# Substitutions in a minibinder against TraM

The target is the transcriptional regulator TraM, from Pseudomonadota.

Target sequence: MGYERNDTATDIDLRPIIGLLSNEPEQVVEILTVGAIKKHRTLVDRAERMFQVAHAGDRSDEKEPSDAHLAYLEATIEMHAQMSALTTLLNILGRTPKV

Starting binder: QDYGRVSIEDAVKFLAKLRGVSVEKMRKAAEKNSQLFSNFRFYVADYYNRKGPPEGVSLSEAMKRFVEAAKKKGSGAVLRTLDGIKSLLQ

Predicted complex (target, then binder):
């Protein structure tokens, strides 16, 4: 069986997050949003560090991905996945709290 | 609040100028993927929350300075957001 890609764009369903928070007061949503902003900053920094590590060394066998390249991809995927939750929180809160 | 200072329309107008396309074409891109525009708006707000609000400059100039700073720093998250928005223009 050959590898077959599906690059069709799909929307992320954020209704479970919206539903989870539907009865929560603004103060609770703000606390969660502040935490998500701090987490996002950490994830961005980690993805940037992994990018630098993945592109710092000599390139070896192109047939196999390096551990550094895989770590960079994983960190970047995690960061973008978390960004979806963060932007949902920001939209529910209606403002960006100072952190 | 800083996130509320960058409306979707303000971001659309700035990004249209940045990419050299009509405001209407960029507005249609925002309809295709509003999350990328929310990401951009957040990154602008977060930058100025940490740096302090820009003094004596238009919001358009503030976004321009933000993009220039992101390019100088090599901010992958911001650059991928900008590239994602560009790809919506086809």
């Amino acid at each position: 069986m050959g590898y077959e890609r599906n690059d069709t764009a799909t929307d992320i369903d954020l209704r479970p997050i919206i539903g989870l928070l539907s009865n929560e007061p603004e103060q609770v949503v703000e606390i969660l949003t502040v935490g998500a902003i701090k987490k996002h900053r950490t994830l961005v920094d980690r993805a940037e560090r992994m990018f630098q590590v993945a592109h710092a060394g000599d390139r070896s066998d192109e047939k196999e991905p390096s551990d550094a390249h895989l770590a960079y991809l994983e960190a970047t995927i995690e960061m973008h996945a978390q960004m979806s939750a963060l932007t949902t929180l920001l939209n529910i809160l209606g403002r960006t709290p100072k952190v | 609040q800083d996130y509320g200072r960058v409306s979707i329309e303000d971001a659309v107008k700035f990004l249209a100028k940045l990419r050299g396309v009509s405001v209407e074409k960029m507005r249609k891109a925002a309809e295709k993927n509003s999350q990328l525009f929310s990401n951009f708006r957040f990154y602008v707000a977060d930058y100025y929350n940490r740096k302090g609000p820009p003094e004596g400059v238009s919001l358009s100039e503030a976004m321009k300075r933000f993009v220039e700073a992101a390019k100088k720093k090599g901010s992958g998250a911001v650059l991928r957001t900008l590239d994602g928005i560009k790809s919506l223009l086809q």

All structures and binding changes described here are computational predictions, not laboratory observations.

## Along binder helix 3

The F42->D mutant versus the starting design: the mutant is predicted to bind far more weakly. Binder F42 lies among target I37, M83, L86, L90 and T96, a largely nonpolar patch. With aspartate there, the binder cannot be placed reliably on the target. A small, charged side chain probably leaves the patch unfilled and is costly to take out of water.

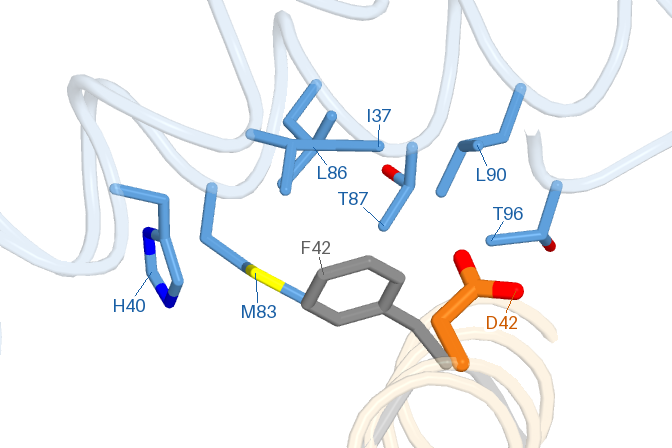
F42->D overlaid on the earlier pose, with the old side chain gray, the new one orange, and target residues, including I37, M83 and L90, blue. In every panel, a dashed line is a polar contact in that particular model; only those that persist from model to model count as bonds in the text.

Swapping in Q35->F + N49->I is expected to leave a much weaker binder. Originally, binder Q35 hydrogen-bonds to target T87, and N49 rests against target K98. Both polar amides become hydrophobic groups, but the mutant has no dependable bound structure, and the damage cannot be assigned to either substitution.

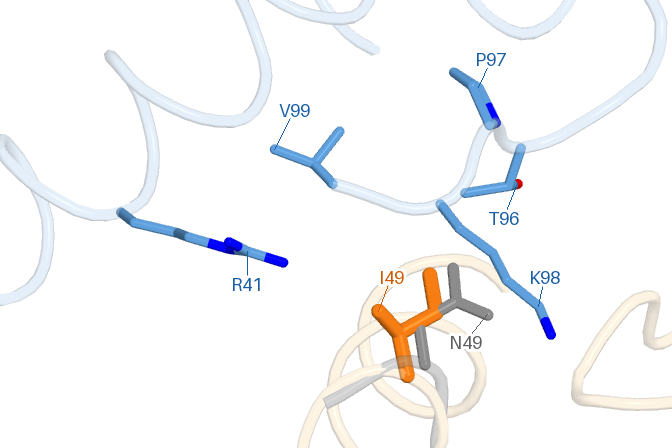
N49->I overlaid on the earlier pose, near target T96, P97 and K98.

For the Y3->F + S38->N mutant, predicted binding stays about the same. Binder position 3, in a loop, has no lasting target contact with either ring. N38 leans on target T87 as the serine did, although the hydrogen bond from binder Q35 to that threonine disappears. The starting design remains the best so far.

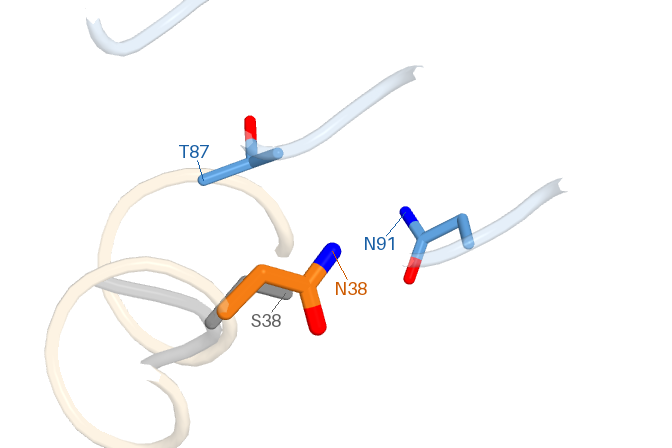
S38->N beside target T87 and N91.

## Helices 3 and 5 and the nearby loops

After R80->Q, the binder is predicted to hold the target more tightly than the best design so far does. On binder helix 5, the arginine hydrogen-bonds to target H80; glutamine keeps that partner and adds target Y72. Binder Q35 also gains packing against target T87, and binder N39 a hydrogen bond to it. The shorter, neutral amide, which can both donate and accept hydrogen bonds, may fit these polar rings better. R80->Q is carried forward.

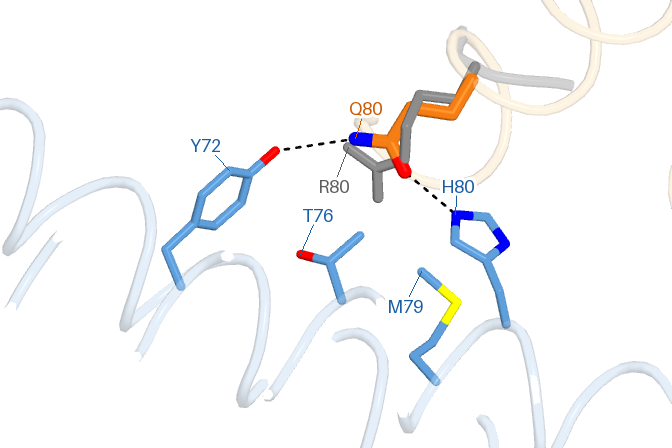
R80->Q with target Y72, T76, M79 and H80.

The F42->M mutant versus the best design so far: modelled binding is far weaker. Methionine still meets target M83, L86 and L90 but misses I37 and T96, and binder A45 loses target T96 too. Hydrophobicity alone therefore seems insufficient. The broad phenyl ring apparently spans a patch that a thin, flexible chain only partly covers.

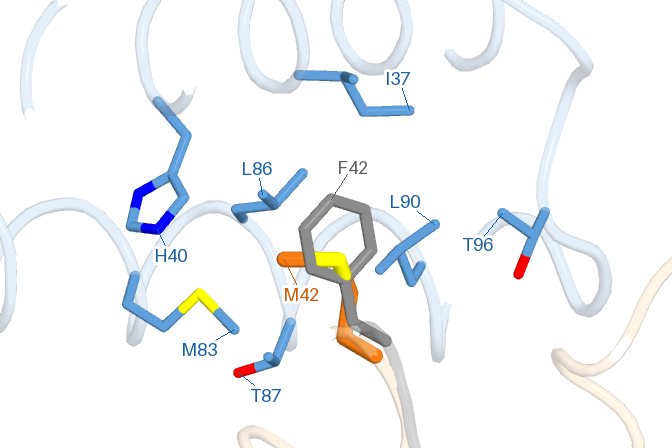
F42->M among target I37, M83, L86, L90 and T96.

Introducing N39->L + D46->Y + N49->Q leaves a much weaker binder in the prediction. Beforehand, binder N39 contacts target M83 and hydrogen-bonds to T87, D46 forms a salt bridge with target R41, and N49 touches target K98. No trustworthy complex emerges for the mutant. Removing the charge opposite the arginine is one plausible cause, though it is not tested alone.

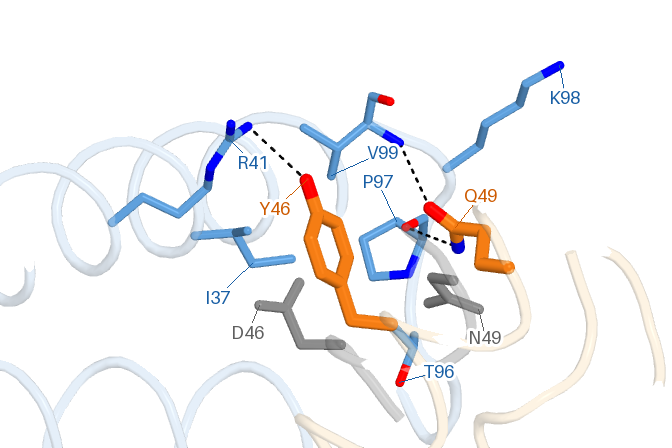
N49->Q and D46->Y near target I37, R41, T96 and K98.

For the G74->R mutant, computed binding is essentially unchanged. This binder loop position only grazes target E48, whether it holds glycine or arginine. An opposite charge in the neighborhood does not guarantee a salt bridge, and the substitution is not kept.

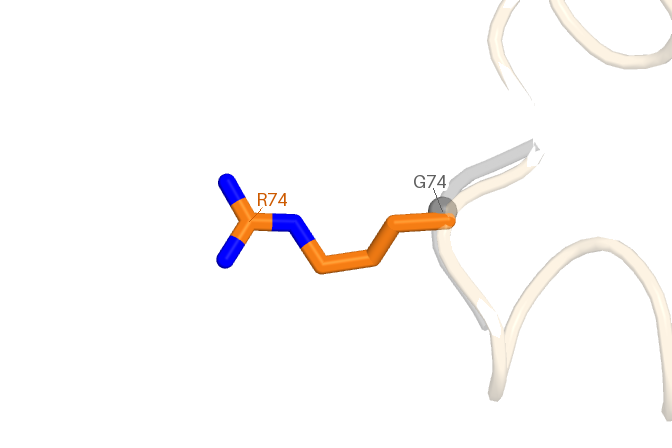
G74->R, with no target residue close enough to be drawn.

After N39->Y + A45->V + Q80->E, the binder is expected to hold on more loosely than the best design so far. Binder Y39 lies against target M83 and T87, with its hydrogen bond going to S84 instead of T87, and V45 keeps alanine's contact with target T96. Binder E80 bonds to target H80 but no longer to Y72, while binder Q35 stops packing against target S84 and T87. These losses may outweigh whatever the tyrosine adds.

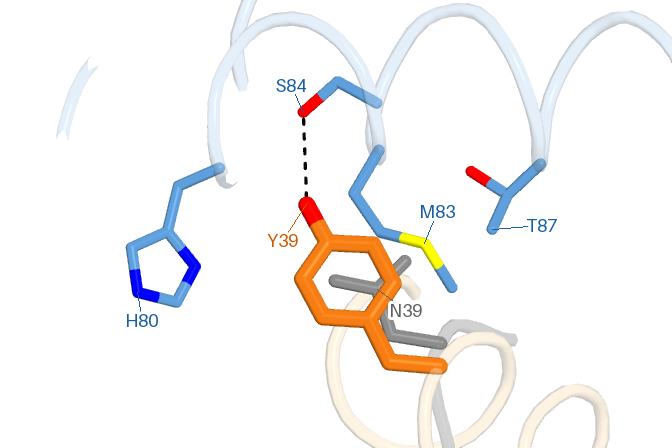
N39->Y with target H80, M83, S84 and T87.

The S38->L + F42->V + N49->E mutant versus the best design so far: predicted binding is far weaker. The original residues touch target T87, the nonpolar patch and K98, respectively, and the mutant's placement is too uncertain to give new contacts. Valine is probably too short to replace the phenyl ring, in keeping with the other substitutions at binder position 42, but its companions may also contribute.

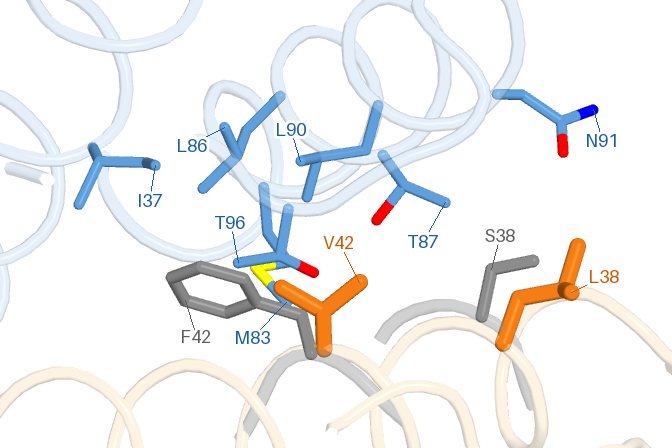
F42->V and S38->L near target I37, M83, T87 and L90.

Swapping in Y43->F is predicted to weaken the binder greatly. The ring still sits against target H40 and M83, but without its hydroxyl it cannot hydrogen-bond to H40. Losses spread along the helix: binder Q35 gives up its packing and N39 its hydrogen bond at target T87, while F42 trades target T96 for H40. This suggests that the hydroxyl helps position helix 3 as a whole.

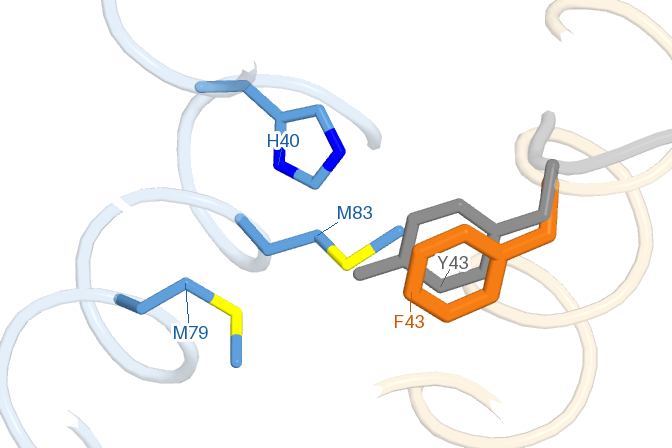
Y43->F beside target H40, M79 and M83.

## The edge facing the target's C-terminal tail

For the G4->N + D46->W + N49->D mutant, modelled binding deteriorates sharply. Binder W46 lies against target R41 but cannot replace the salt bridge. Binder position 4 loses its faint contact with target R95 and T96, position 49 leaves target K98, and F42 and A45 both part from target T96. Binder R50 no longer sits near the like charge of target R41, but that relief seems too small to offset the lost bridge and tail contacts.

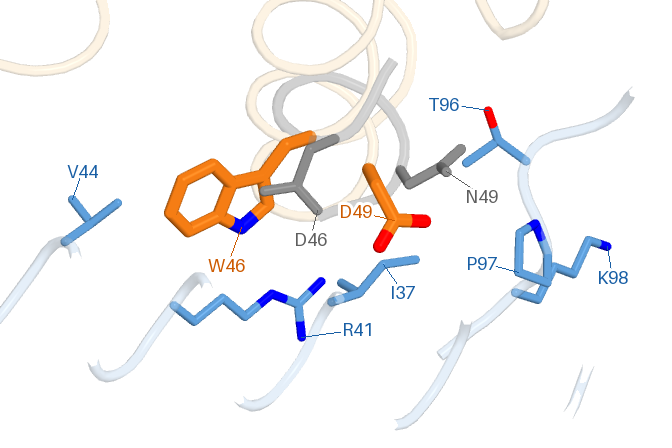
D46->W and N49->D with target R41, T96 and K98.

After N39->F + N49->H + S75->M, the binder is computed to grip the target more tightly than the best design so far does. Binder F39 packs against target M83 and T87, giving up the hydrogen bond to the latter, and H49 reaches target T96 as well as K98. Binder S75 only brushed target E48, and M75 has no stable contact.

Elsewhere, binder G4 gains a backbone-to-backbone hydrogen bond with target T96, R5 settles against target R95 despite their like charges, and Q35 loses its packing on target T87. Closer engagement of the tail may explain the gain, although no substitution can be credited alone. All three are carried forward.

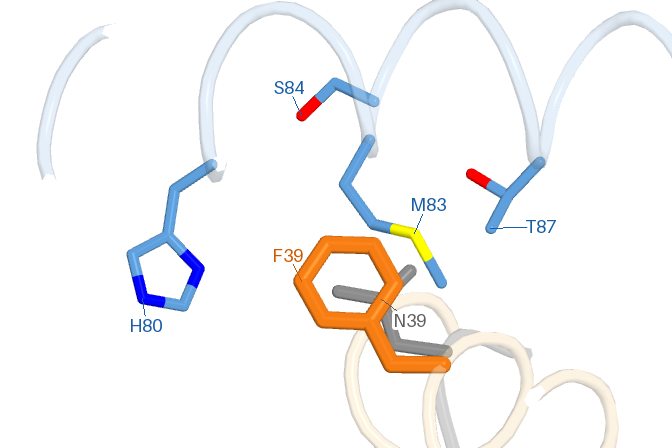
N39->F with target H80, M83, S84 and T87.

The H49->N + Q80->R mutant versus the best design so far: restoring these starting residues gives far weaker predicted binding. Binder N49 keeps target K98 and exchanges packing on T96 for a hydrogen bond to its backbone. Binder R80 finds no steady partner, so the bonds to target Y72 and H80 vanish, and binder A77 loses target M79. Binder R5 also shifts from target R95 to the backbone of G94. Loosening of helix 5 is a likely contributor, given the earlier advantage of glutamine there.

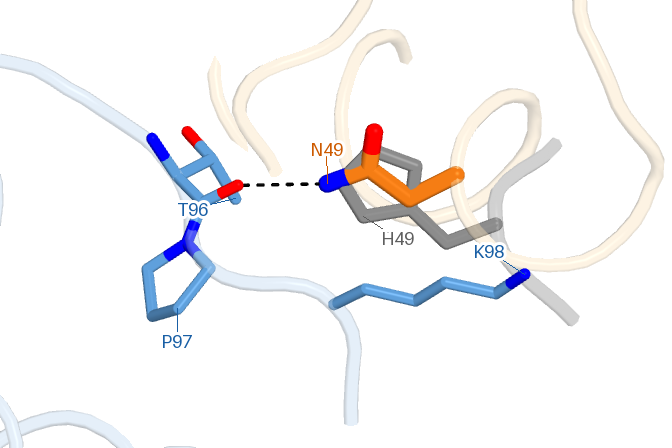
H49->N beside target T96, P97 and K98.

Swapping in A45->L + D46->I is expected to leave a much poorer binder. Binder A45 normally fits against target T96, and D46 pairs with target R41; the mutant yields no convincing bound arrangement. Leucine may crowd the tail, and isoleucine cannot form a salt bridge, but their effects cannot be separated.

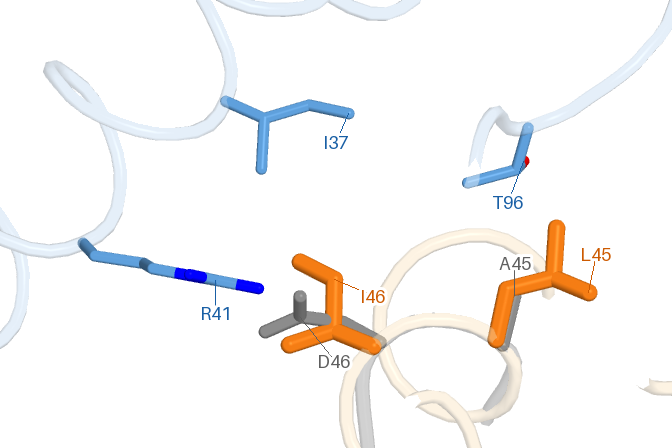
D46->I and A45->L overlaid on the earlier pose, near target I37, R41 and T96.

## Across the target's helices and tail

For the G4->H + R5->E + F39->L mutant, predicted binding falls steeply. Binder H4 hardly reaches target T96 and lacks glycine's backbone hydrogen bond to it. Binder E5 stays against target R95, removes the like-charge pairing and bonds to the T96 backbone. Binder L39 retains target M83 and T87, although Y43 loses its contact with that methionine. Glycine's backbone freedom may matter in this loop, and better-matched charges do not rescue the combination.

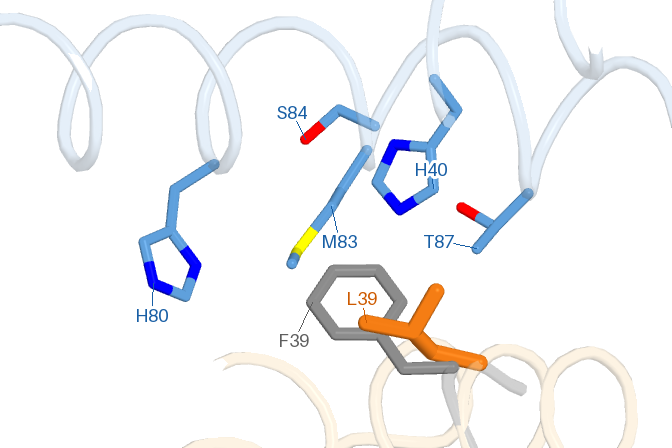
F39->L with target H40, H80, M83, S84 and T87.

After F39->N + G76->L, the modelled binder holds on more tightly than the best design so far. Binder G76, on helix 5, only skims target E48, whereas leucine packs against target A47, E48 and F51 and hydrogen-bonds to E48 through its own backbone. Binder N39 keeps target M83 but gives up T87. The newly covered surface makes leucine the likelier source of the gain, though it is not tested alone. Both substitutions are kept.

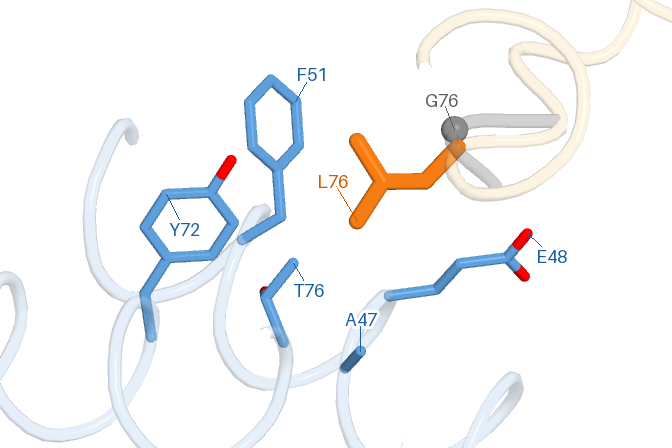
G76->L near target A47, E48 and F51.

The H49->M mutant versus the best design so far: the mutant is predicted to bind more weakly. Methionine touches target K98 and V99, where histidine touched T96 and K98. Binder A45 also loses target T96, while the like-charge pairing of binder R5 with target R95 disappears. Packing around target T96 thus appears more valuable than reaching farther along the tail, and H49 stays.

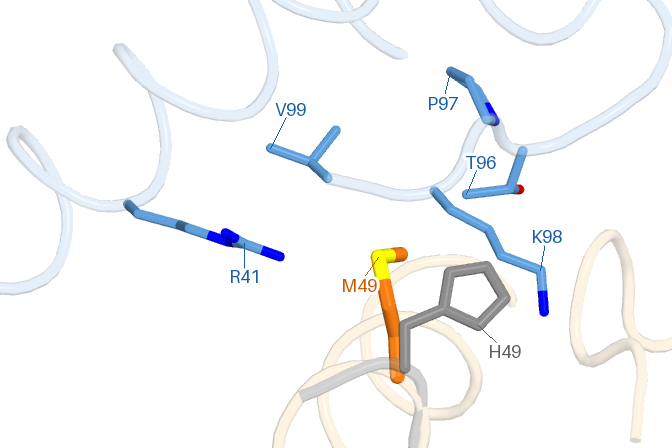
H49->M beside target T96, K98 and V99.

## What TraM wants from a binder

The best design overall carries N49->H + S75->M + G76->L + R80->Q, with position 39 back at its original asparagine. It is predicted to bind far better than the start, and its interface is modelled with confidence.

Final binder: QDYGRVSIEDAVKFLAKLRGVSVEKMRKAAEKNSQLFSNFRFYVADYYHRKGPPEGVSLSEAMKRFVEAAKKKGMLAVLQTLDGIKSLLQ

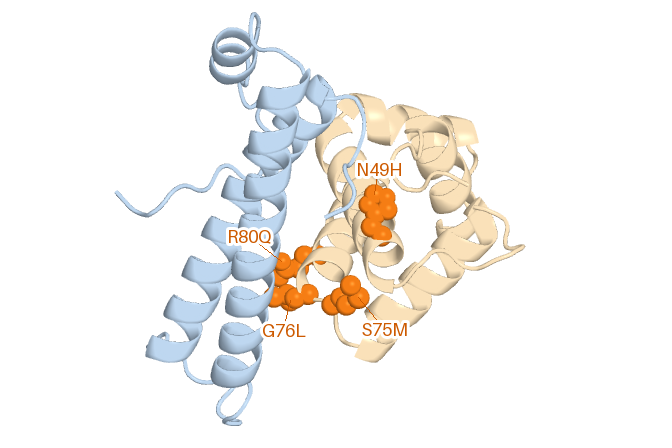
The whole final complex, with the target pale blue, the binder pale orange, and side chains that differ from the start as orange spheres.

The predictions favor an aromatic core on binder helix 3: phenylalanine at 42 to span target I37, M83, L86, L90 and T96, and tyrosine at 43 to hydrogen-bond to target H40. Even conservative substitutions at these positions are very costly. Aspartate at 46, opposite target R41, also looks worth keeping, since every mutant lacking it fares far worse, although each carries other changes.

On helix 5, the favored residues are a neutral glutamine at 80 for target Y72 and H80 and, on less direct evidence, a hydrophobic leucine at 76 for target A47, E48 and F51. The target's tail appears best served by binder histidine at 49, a small alanine at 45 and glycine at 4, all gathered around target T96. Binder position 39 accepts either asparagine or phenylalanine in improved designs, and M75 has no evident role at the interface.

The predictions argue against replacing the ring at 42, removing the hydroxyl at 43, trading the charge at 46 for bulk, or accepting a new contact that costs the packing around target T96.